Q: A phenylalanine on one strand of the target touches several binder side chains at once. The target is Altered inheritance of mitochondria protein 24, mitochondrial, from Oryzinae, possibly just one domain, and the binder is a 65-residue minibinder.

Target: MANAAEYAVYRCQSENLLMMTPQSQPIQFTLQPSSFELFTFAPVTMIVGDVGVRFAPTGLVNMMNCGGSIVDVEFRDGSEVKMKVKGAGRLLVFSSVRPQRCLVDGFDDKFEWGNGGKLMVDVSWKMSLMWCFVTRLLYCR

Starting binder: MKKPLKFPHDYPNPEINKPLREKGLPFTIFVPNPYGFPKSITEKELEEYLKELEKEYGVKIEILR

This is the structural model for those sequences.
């Protein structure tokens, strides 16, 4: 039940993804009149067998309950991550490395990976299984 | 242009978040606006809430005045 050492924090209004630890400077925000904010906290996991591969499934960014769209996560040997996603839309995942491929419901699908480790994948089914294959150099030479 | 947010089946709230947190899954926090009209929360209540979040998750969040 310990807290994660690091969180990926997504801000709905600015669409920013920030990496936060207890030592980080505070996230500073301003609320406009008659507005609100949504923060999604995604625990960062180190993928076993590799230093520096940090991974955090975050959620469907088109939903108010962004984080609640991730109903299960399984980290597997060989740098694989399986996710169950409830809903449809644009799935956000933090990954410190570009994944080799992503499967949605068993089929290879397009994904975007860019600045800040933002991995984006479109999910078009109500309950989707997503596999993310994170490829790493397996040789320690 | 931003697209309108969609509501999932469940609105983000502490009851929904508790089991997600226990499983180590991502969760969403709704932050109400103390400067709105009519007011539903005070600045003091919001600051206390943000400090509670810091204790719980080790992430510092501040309101800029």
């Amino acid at each position: 039940m310990a807290n994660a050492a690091e969180y990926a924090v997504y801000r709905c209004q600015s669409e920013n993804l920030l990496m936060m630890t207890p030592q980080s400077q505070p996230i500073q925000f301003t609320l406009q009149p008659s507005s609100f904010e949504l923060f999604t906290f995604a625990p960062v996991t180190m993928i076993v067998g590799d230093v520096g591969v940090r991974f955090a499934p975050t959620g469907l960014v088109n939903m108010m309950n962004c984080g609640g769209s991730i109903v299960d996560v399984e980290f597997r040997d060989g740098s694989e991550v399986k996710m169950k996603v409830k809903g449809a839309g644009r799935l956000l995942v933090f990954s410190s490395v570009r994944p080799q491929r992503c499967l949605v419901d068993g089929f290879d699908d397009k994904f975007e990976w860019g600045n800040g480790g933002k991995l984006m994948v479109d999910v078009s089914w109500k309950m989707s299984l997503m596999w993310c294959f994170v490829t790493r150099l397996l040789y320690c030479r | 242009m931003k697209k309108p947010l969609k509501f999932p089946h469940d609105y983000p709230n502490p009851e929904i978040n508790k089991p997600l947190r226990e499983k180590g899954l991502p969760f969403t926090i709704f932050v109400p606006n103390p400067y709105g009209f009519p007011k539903s929360i005070t600045e003091k209540e919001l600051e206390e809430y943000l400090k509670e979040l810091e204790k719980e998750y080790g992430v510092k969040i501040e309101i800029l005045r």

How do they meet?

A: All structures and binding outcomes here are computed, not measured. That phenylalanine is the target's Phe41. The binder's second strand pairs with target Glu37, Phe39 and Phe41, and its third with target Ile27 and Phe29.

Q: Round 1 changes the binder's isoleucine 61 to valine. What happens?

A: Predicted binding stays about the same, so the start remains the running best. The shorter side chain loses target Ile27 but still reaches Phe29 and Phe39, which may be enough.

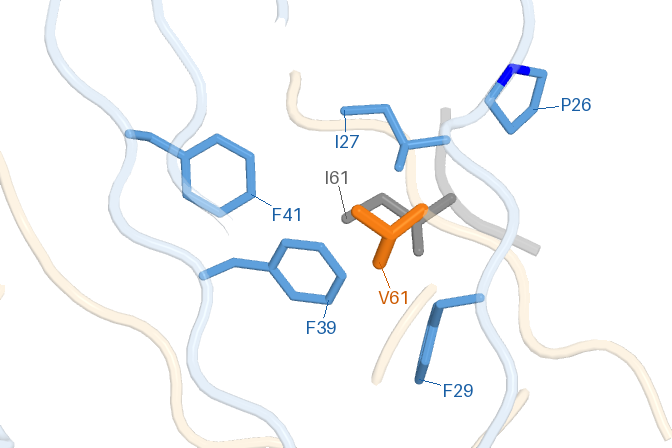
Isoleucine 61 to valine near target Ile27, Phe29 and Phe39, with the old side chain gray, the new orange and target residues blue. These views use one predicted model apiece and draw its polar contacts as dashes; the description keeps to bonds found in a majority of the models.

Q: What about leucine 20 to lysine with valine 31 to methionine?

A: The pair is predicted to weaken binding and is dropped. Lys20 loses a marginal touch on target Gly68, while Met31 keeps valine's contacts with target Phe29, Glu37 and Phe39. Neither clearly explains the loss.

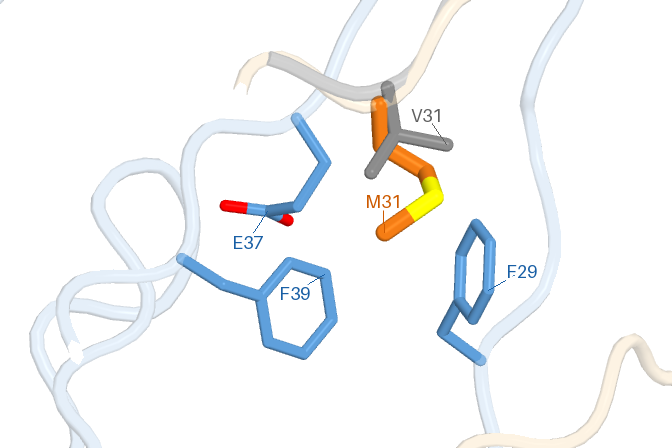
Valine 31 to methionine beside target Phe29, Glu37 and Phe39.

Q: And lysine 55 to leucine?

A: It leaves predicted binding essentially level and is not kept. Neither side chain at this helix position makes lasting contact with the target.

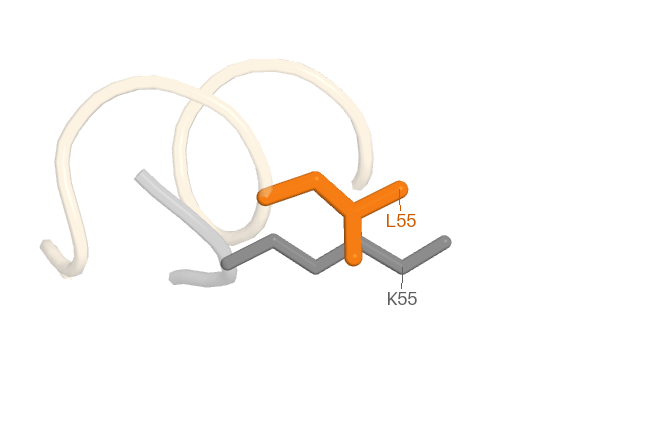
Lysine 55 to leucine, with no target residue close enough to draw.

Q: What does phenylalanine 27 to leucine do?

A: It is predicted to strengthen binding and becomes the running best. Leu27, in the second strand, keeps the backbone hydrogen bond to target Phe41 but gives up the ring's packing there. New contacts elsewhere, including binder Lys23 bonding to the backbone of target Val71, may account for the gain.

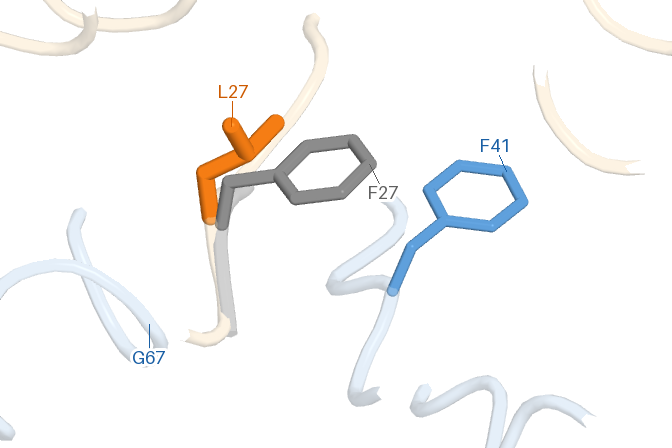
Phenylalanine 27 to leucine near target Phe41 and Gly67.

Q: How does glutamate 62 to tyrosine fare?

A: Weaker binding is predicted, so glutamate stays. Backbone pairing moves from target Ile27 and Phe29 to Phe29 and Leu31, and the ring lies against target Gln28 and Thr30. The third strand seems to slip, and binder Val31 loses some packing.

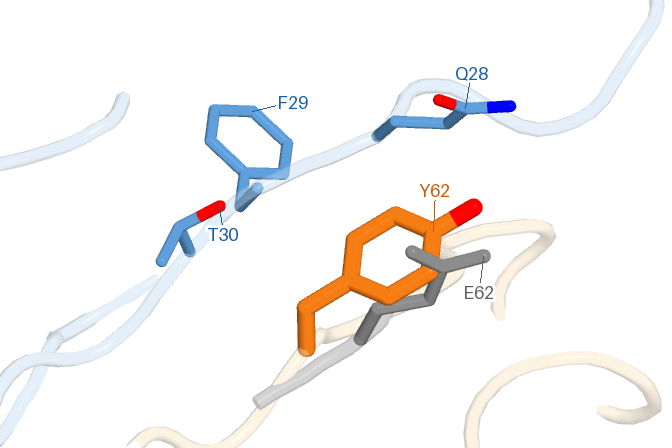
Glutamate 62 to tyrosine near target Gln28, Phe29 and Thr30, with the old binder overlaid on the new pose.

Q: Round 6 combines leucine 20 to alanine, proline 26 to leucine and isoleucine 29 to leucine. The result?

A: The set is predicted to weaken binding greatly and is discarded. Previously, Pro26 nestled against target Ala42, Thr58, Gly67 and Ile70, Ile29 touched target Phe41, and Leu20 only grazed the surface. The new complex cannot be placed reliably, so its contacts are uncertain and no single change can be blamed.

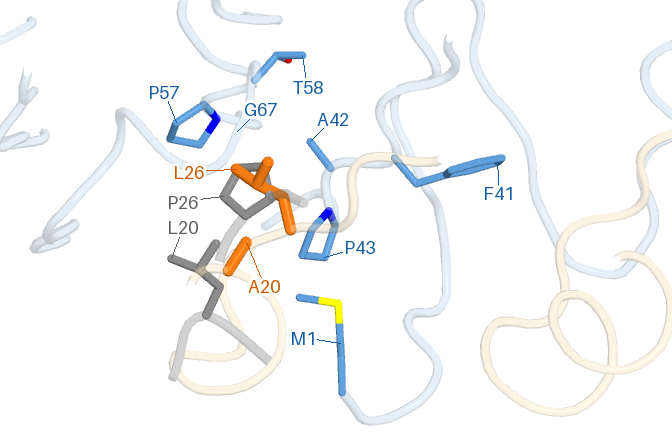
Proline 26 to leucine and leucine 20 to alanine, with target Ala42, Thr58 and Gly67.

Q: What of proline 8 to serine with histidine 9 to leucine?

A: Together they are predicted to strengthen binding, giving a new running best. Neither old residue held the target steadily. Ser8 only brushes it, but Leu9 pairs with the backbone of target Ile27 and lies against Ile27, Phe39 and Phe41. The binder's first strand now runs along this edge, and its Tyr11 moves to target Ala5, Tyr7 and Met20 through Pro22. Removing proline may ease strand pairing, and leucine suits a greasy patch, but their shares cannot be separated.

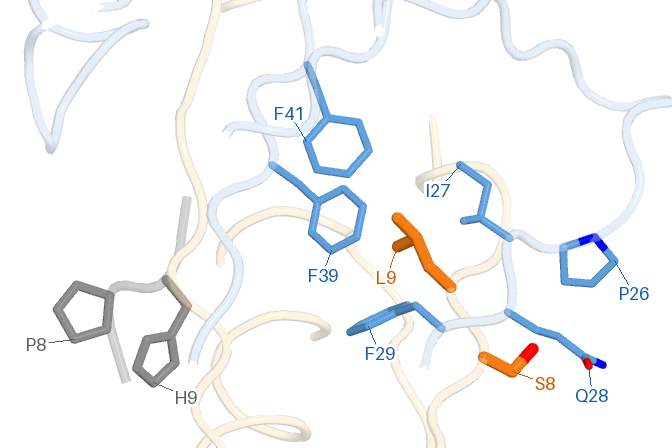
Histidine 9 to leucine and proline 8 to serine near target Ile27, Phe39 and Phe41, with the old binder overlaid on the new pose.

Q: And leucine 27 to phenylalanine on this design?

A: Predicted binding weakens sharply, so leucine stays. The ring regains its packing on target Phe41 and the backbone bond persists, so the contacts alone don't explain it. Crowding with binder Leu9, which also touches Phe41, is one possibility.

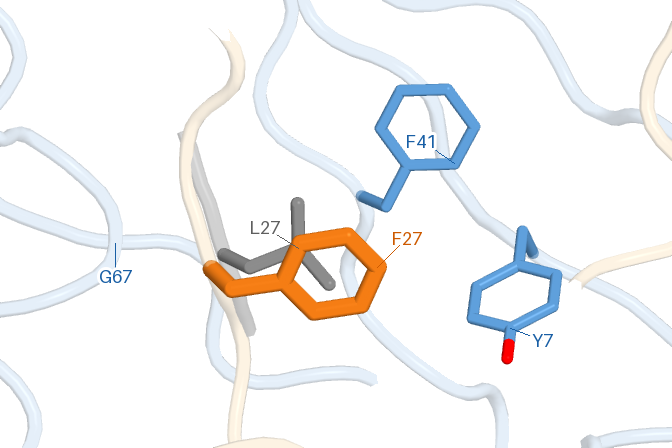
Leucine 27 to phenylalanine near target Tyr7, Phe41 and Gly67.

Q: What about leucine 25 to lysine?

A: This is predicted to weaken binding and is rejected. The loop trades packing against target Ile70 and Asp72 for a hydrogen bond to the backbone of Val71. Nonpolar contact appears to be worth more here.

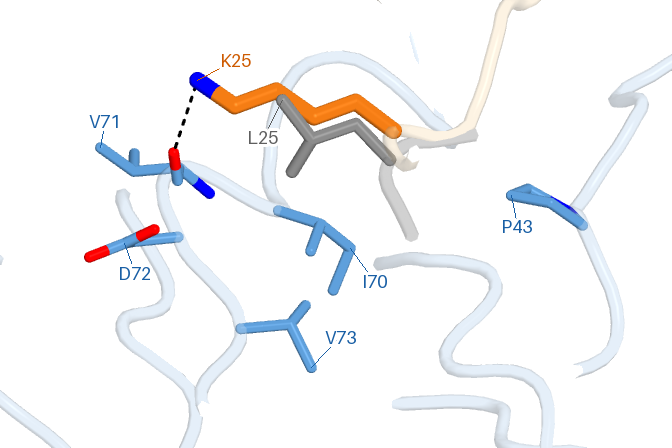
Leucine 25 to lysine beside target Ile70, Val71 and Asp72.

Q: Round 10 pairs tyrosine 11 to phenylalanine with phenylalanine 37 to tyrosine. Any effect?

A: Predicted binding hardly moves, and neither is carried forward. Phe11 keeps tyrosine's contacts, suggesting the hydroxyl is dispensable. Tyr37 adds a hydrogen bond to the backbone of target Ser34 without evident benefit.

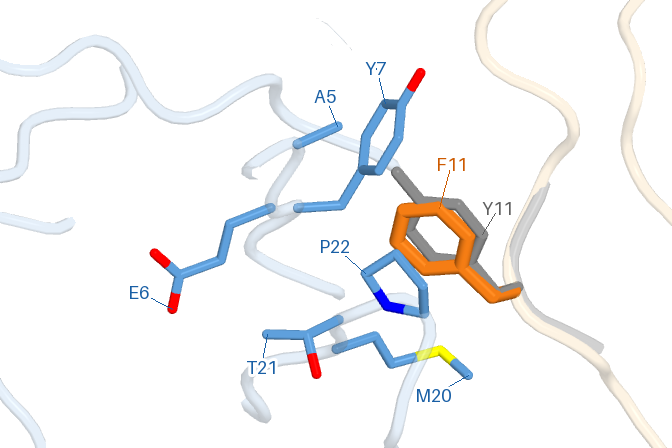
Tyrosine 11 to phenylalanine among target Ala5, Tyr7, Met20 and Pro22.

Q: And phenylalanine 30 to histidine?

A: Binding is predicted to hold steady, and the running best stands. Both rings rest on target Phe36 and Leu38, so a flat, more polar ring seems tolerated.

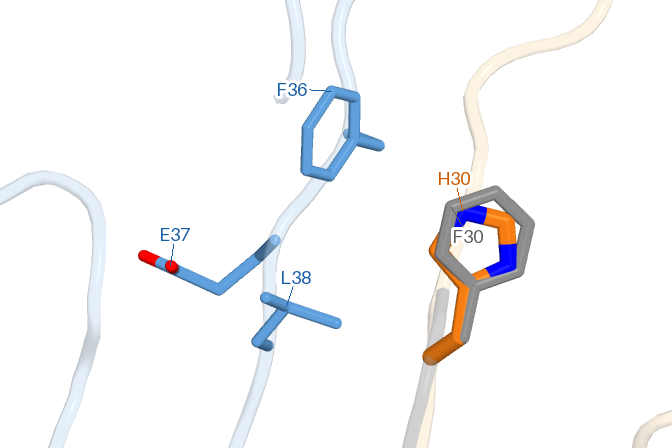
Phenylalanine 30 to histidine beside target Phe36 and Leu38.

Q: How about tyrosine 11 to histidine?

A: That is predicted to weaken binding severely, so tyrosine stays. His11 loses the whole patch around target Tyr7 and Met20. A smaller, more polar ring probably fills this largely nonpolar spot poorly.

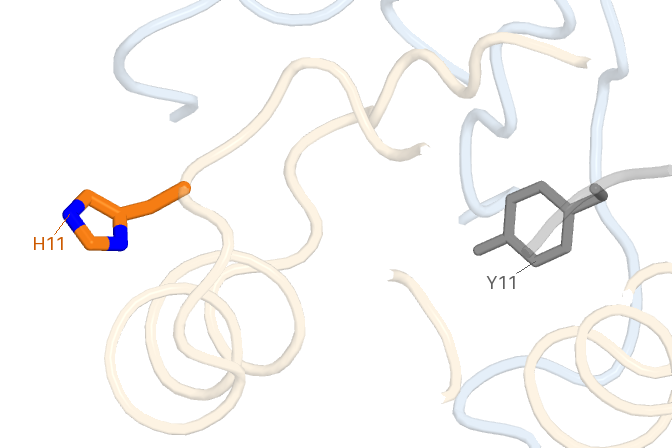
Tyrosine 11 to histidine, with the old binder overlaid on the new pose and no target residue near enough to draw.

Q: What comes of phenylalanine 30 to valine with valine 31 to isoleucine?

A: Much weaker binding is predicted, and both are dropped. Val30 still touches target Phe36 and Leu38, while Ile31 keeps valine's contacts and adds packing on target Glu37. Losing the ring's broad surface could matter, as could extra bulk at 31, but neither change is isolated.

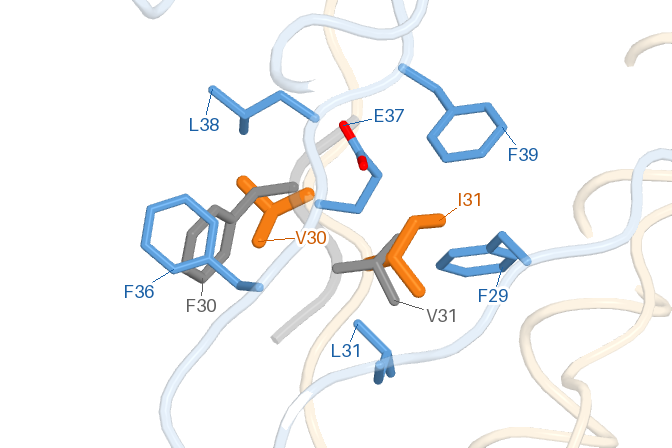
Valine 31 to isoleucine and phenylalanine 30 to valine near target Phe29, Phe36, Leu38 and Phe39.

Q: And proline 26 to tyrosine?

A: It is predicted to weaken binding, so proline remains. Tyrosine keeps proline's partners, adds target Pro57 and bonds to the backbone of Gly67, but binder Leu25 loses target Asp72. Compact, rigid proline may shape this loop better.

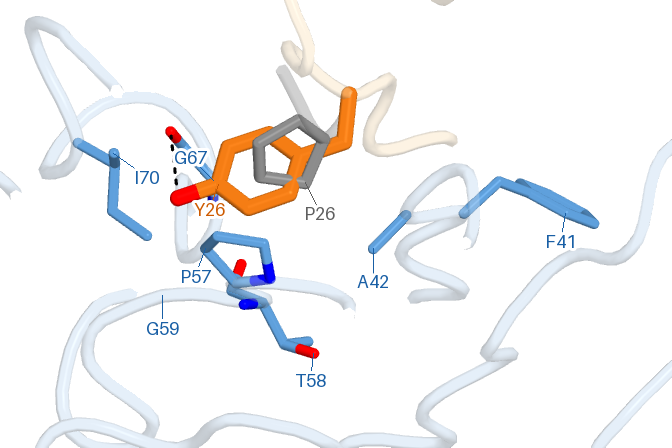
Proline 26 to tyrosine among target Ala42, Pro57, Thr58, Gly67 and Ile70.

Q: Round 15 brings phenylalanine 7 to valine, leucine 27 to valine and threonine 28 to valine. What follows?

A: The trio is predicted to weaken binding greatly and is set aside. Val7 loses target Leu31, and Val27 keeps its backbone bond. Val28 resembles threonine but lacks the hydroxyl, and hydrogen bonds to target Thr40 and the backbones of Cys66 and Gly67 vanish. That is a plausible cause, though not an isolated one.

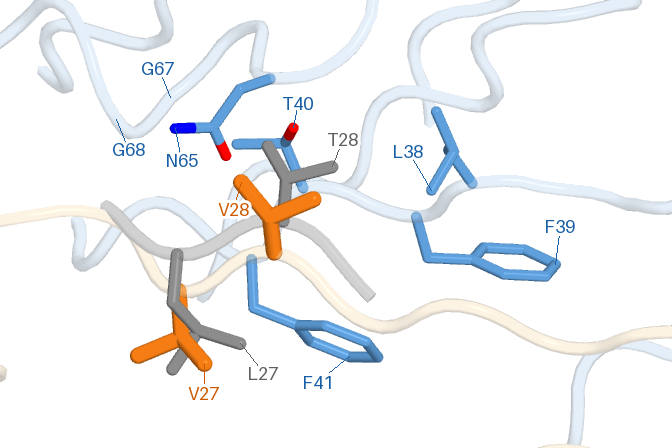
Threonine 28 to valine and leucine 27 to valine near target Thr40, Phe41 and Gly67.

Q: What about tyrosine 35 to histidine with phenylalanine 37 to methionine?

A: Predicted binding weakens, so neither is kept. Both loop positions let go of target Ser34, losing hydrogen bonds at 35 and packing at 37. The original rings may help hold the loop in place.

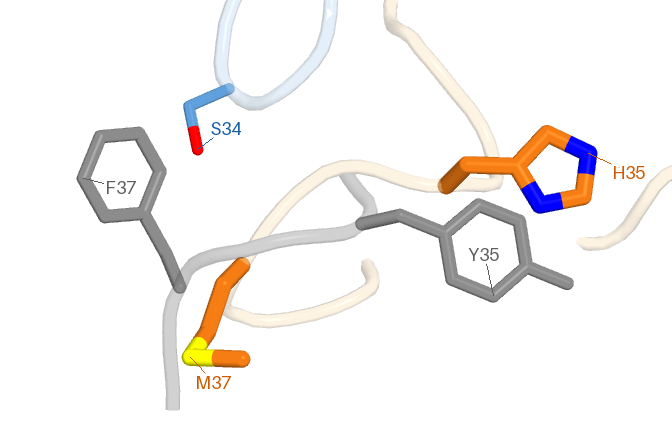
Tyrosine 35 to histidine and phenylalanine 37 to methionine near target Ser34.

Q: And glycine 24 to glutamate?

A: No real difference in binding is predicted, and glycine stays. Either residue merely skims the target around Pro43.

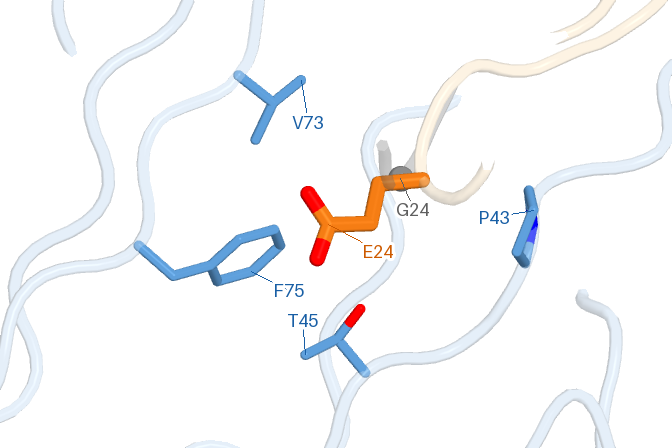
Glycine 24 to glutamate near target Pro43, Thr45 and Val73.

Q: How do lysine 2 to arginine and tyrosine 11 to tryptophan fare?

A: They are predicted to weaken binding and are discarded. Arg2 loses target Pro33, and Trp11 leaves the patch around target Tyr7. Tryptophan may be too large, though arginine could share the blame.

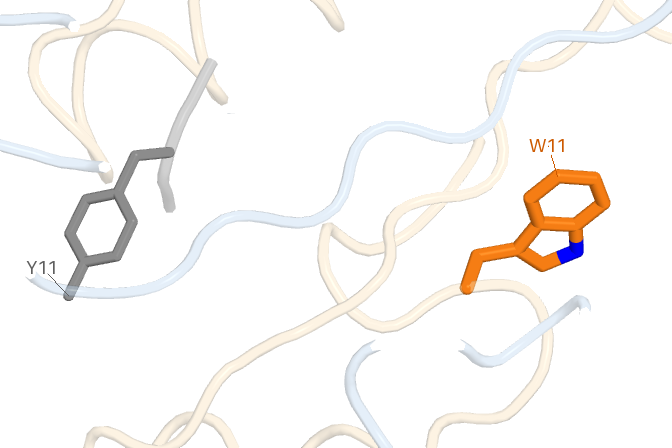
Tyrosine 11 to tryptophan, with the old binder overlaid on the new pose and no target residue near enough to draw.

Q: What about leucine 9 to isoleucine, tyrosine 11 to phenylalanine and leucine 27 to phenylalanine?

A: This combination is predicted to strengthen binding and becomes the running best. Ile9 keeps its backbone pairing but packs against target Phe29 and Phe39, leaving Phe41. Phe11 adds target Glu6, and Phe27 rests on target Phe41. Since Phe27 fared badly alongside Leu9, isoleucine may make room for it, though no change can be credited alone.

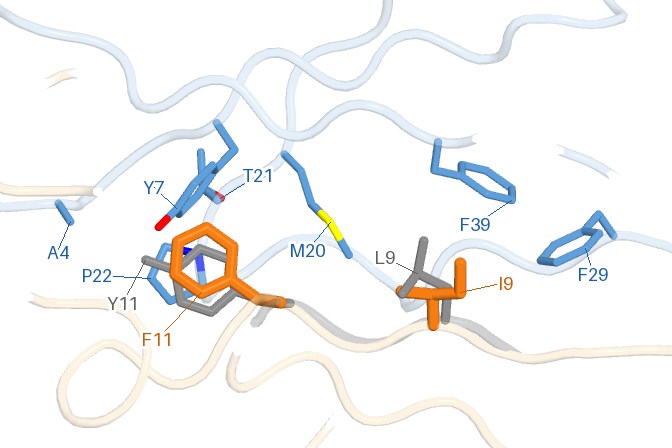
Tyrosine 11 to phenylalanine and leucine 9 to isoleucine near target Tyr7, Met20, Phe29 and Phe39.

Q: Which design is best overall?

A: That one, predicted to bind far more strongly than the start, with a confidently modelled interface. It carries Ser8, Ile9 and Phe11, with Phe27 restored.

Final binder: MKKPLKFSIDFPNPEINKPLREKGLPFTIFVPNPYGFPKSITEKELEEYLKELEKEYGVKIEILR

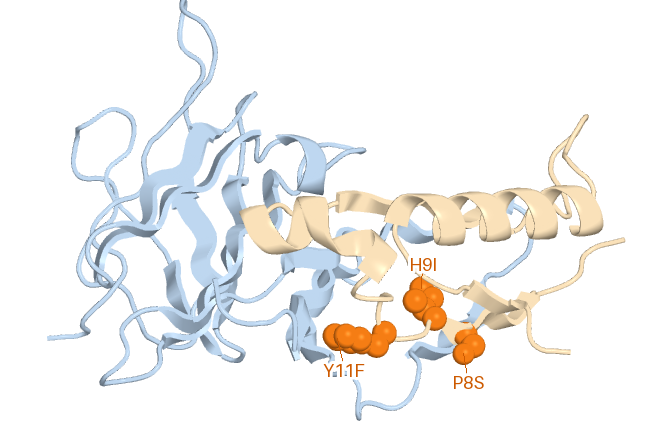
The final complex, with the target pale blue, the binder pale orange and side chains that differ from the start as orange spheres.

Q: So what does this target want from a binder?

A: The predictions favor backbone pairing along two target stretches: binder residues 5, 7 and 9 with Leu31, Phe29 and Ile27, and binder residues 27, 29 and 31 with Phe41, Phe39 and Glu37. Nonpolar side chains should cover those phenylalanines, with binder positions 9 and 27 chosen together.

On the binder, they also favor phenylalanine or tyrosine at 11, leucine at 25 and proline at 26. Changes made in groups tentatively support threonine's hydroxyl at 28, valine at 31 and rings at 30, 35 and 37. They disfavor histidine and probably tryptophan at 11, lysine at 25, tyrosine at 26, and phenylalanine at 27 alongside leucine at 9.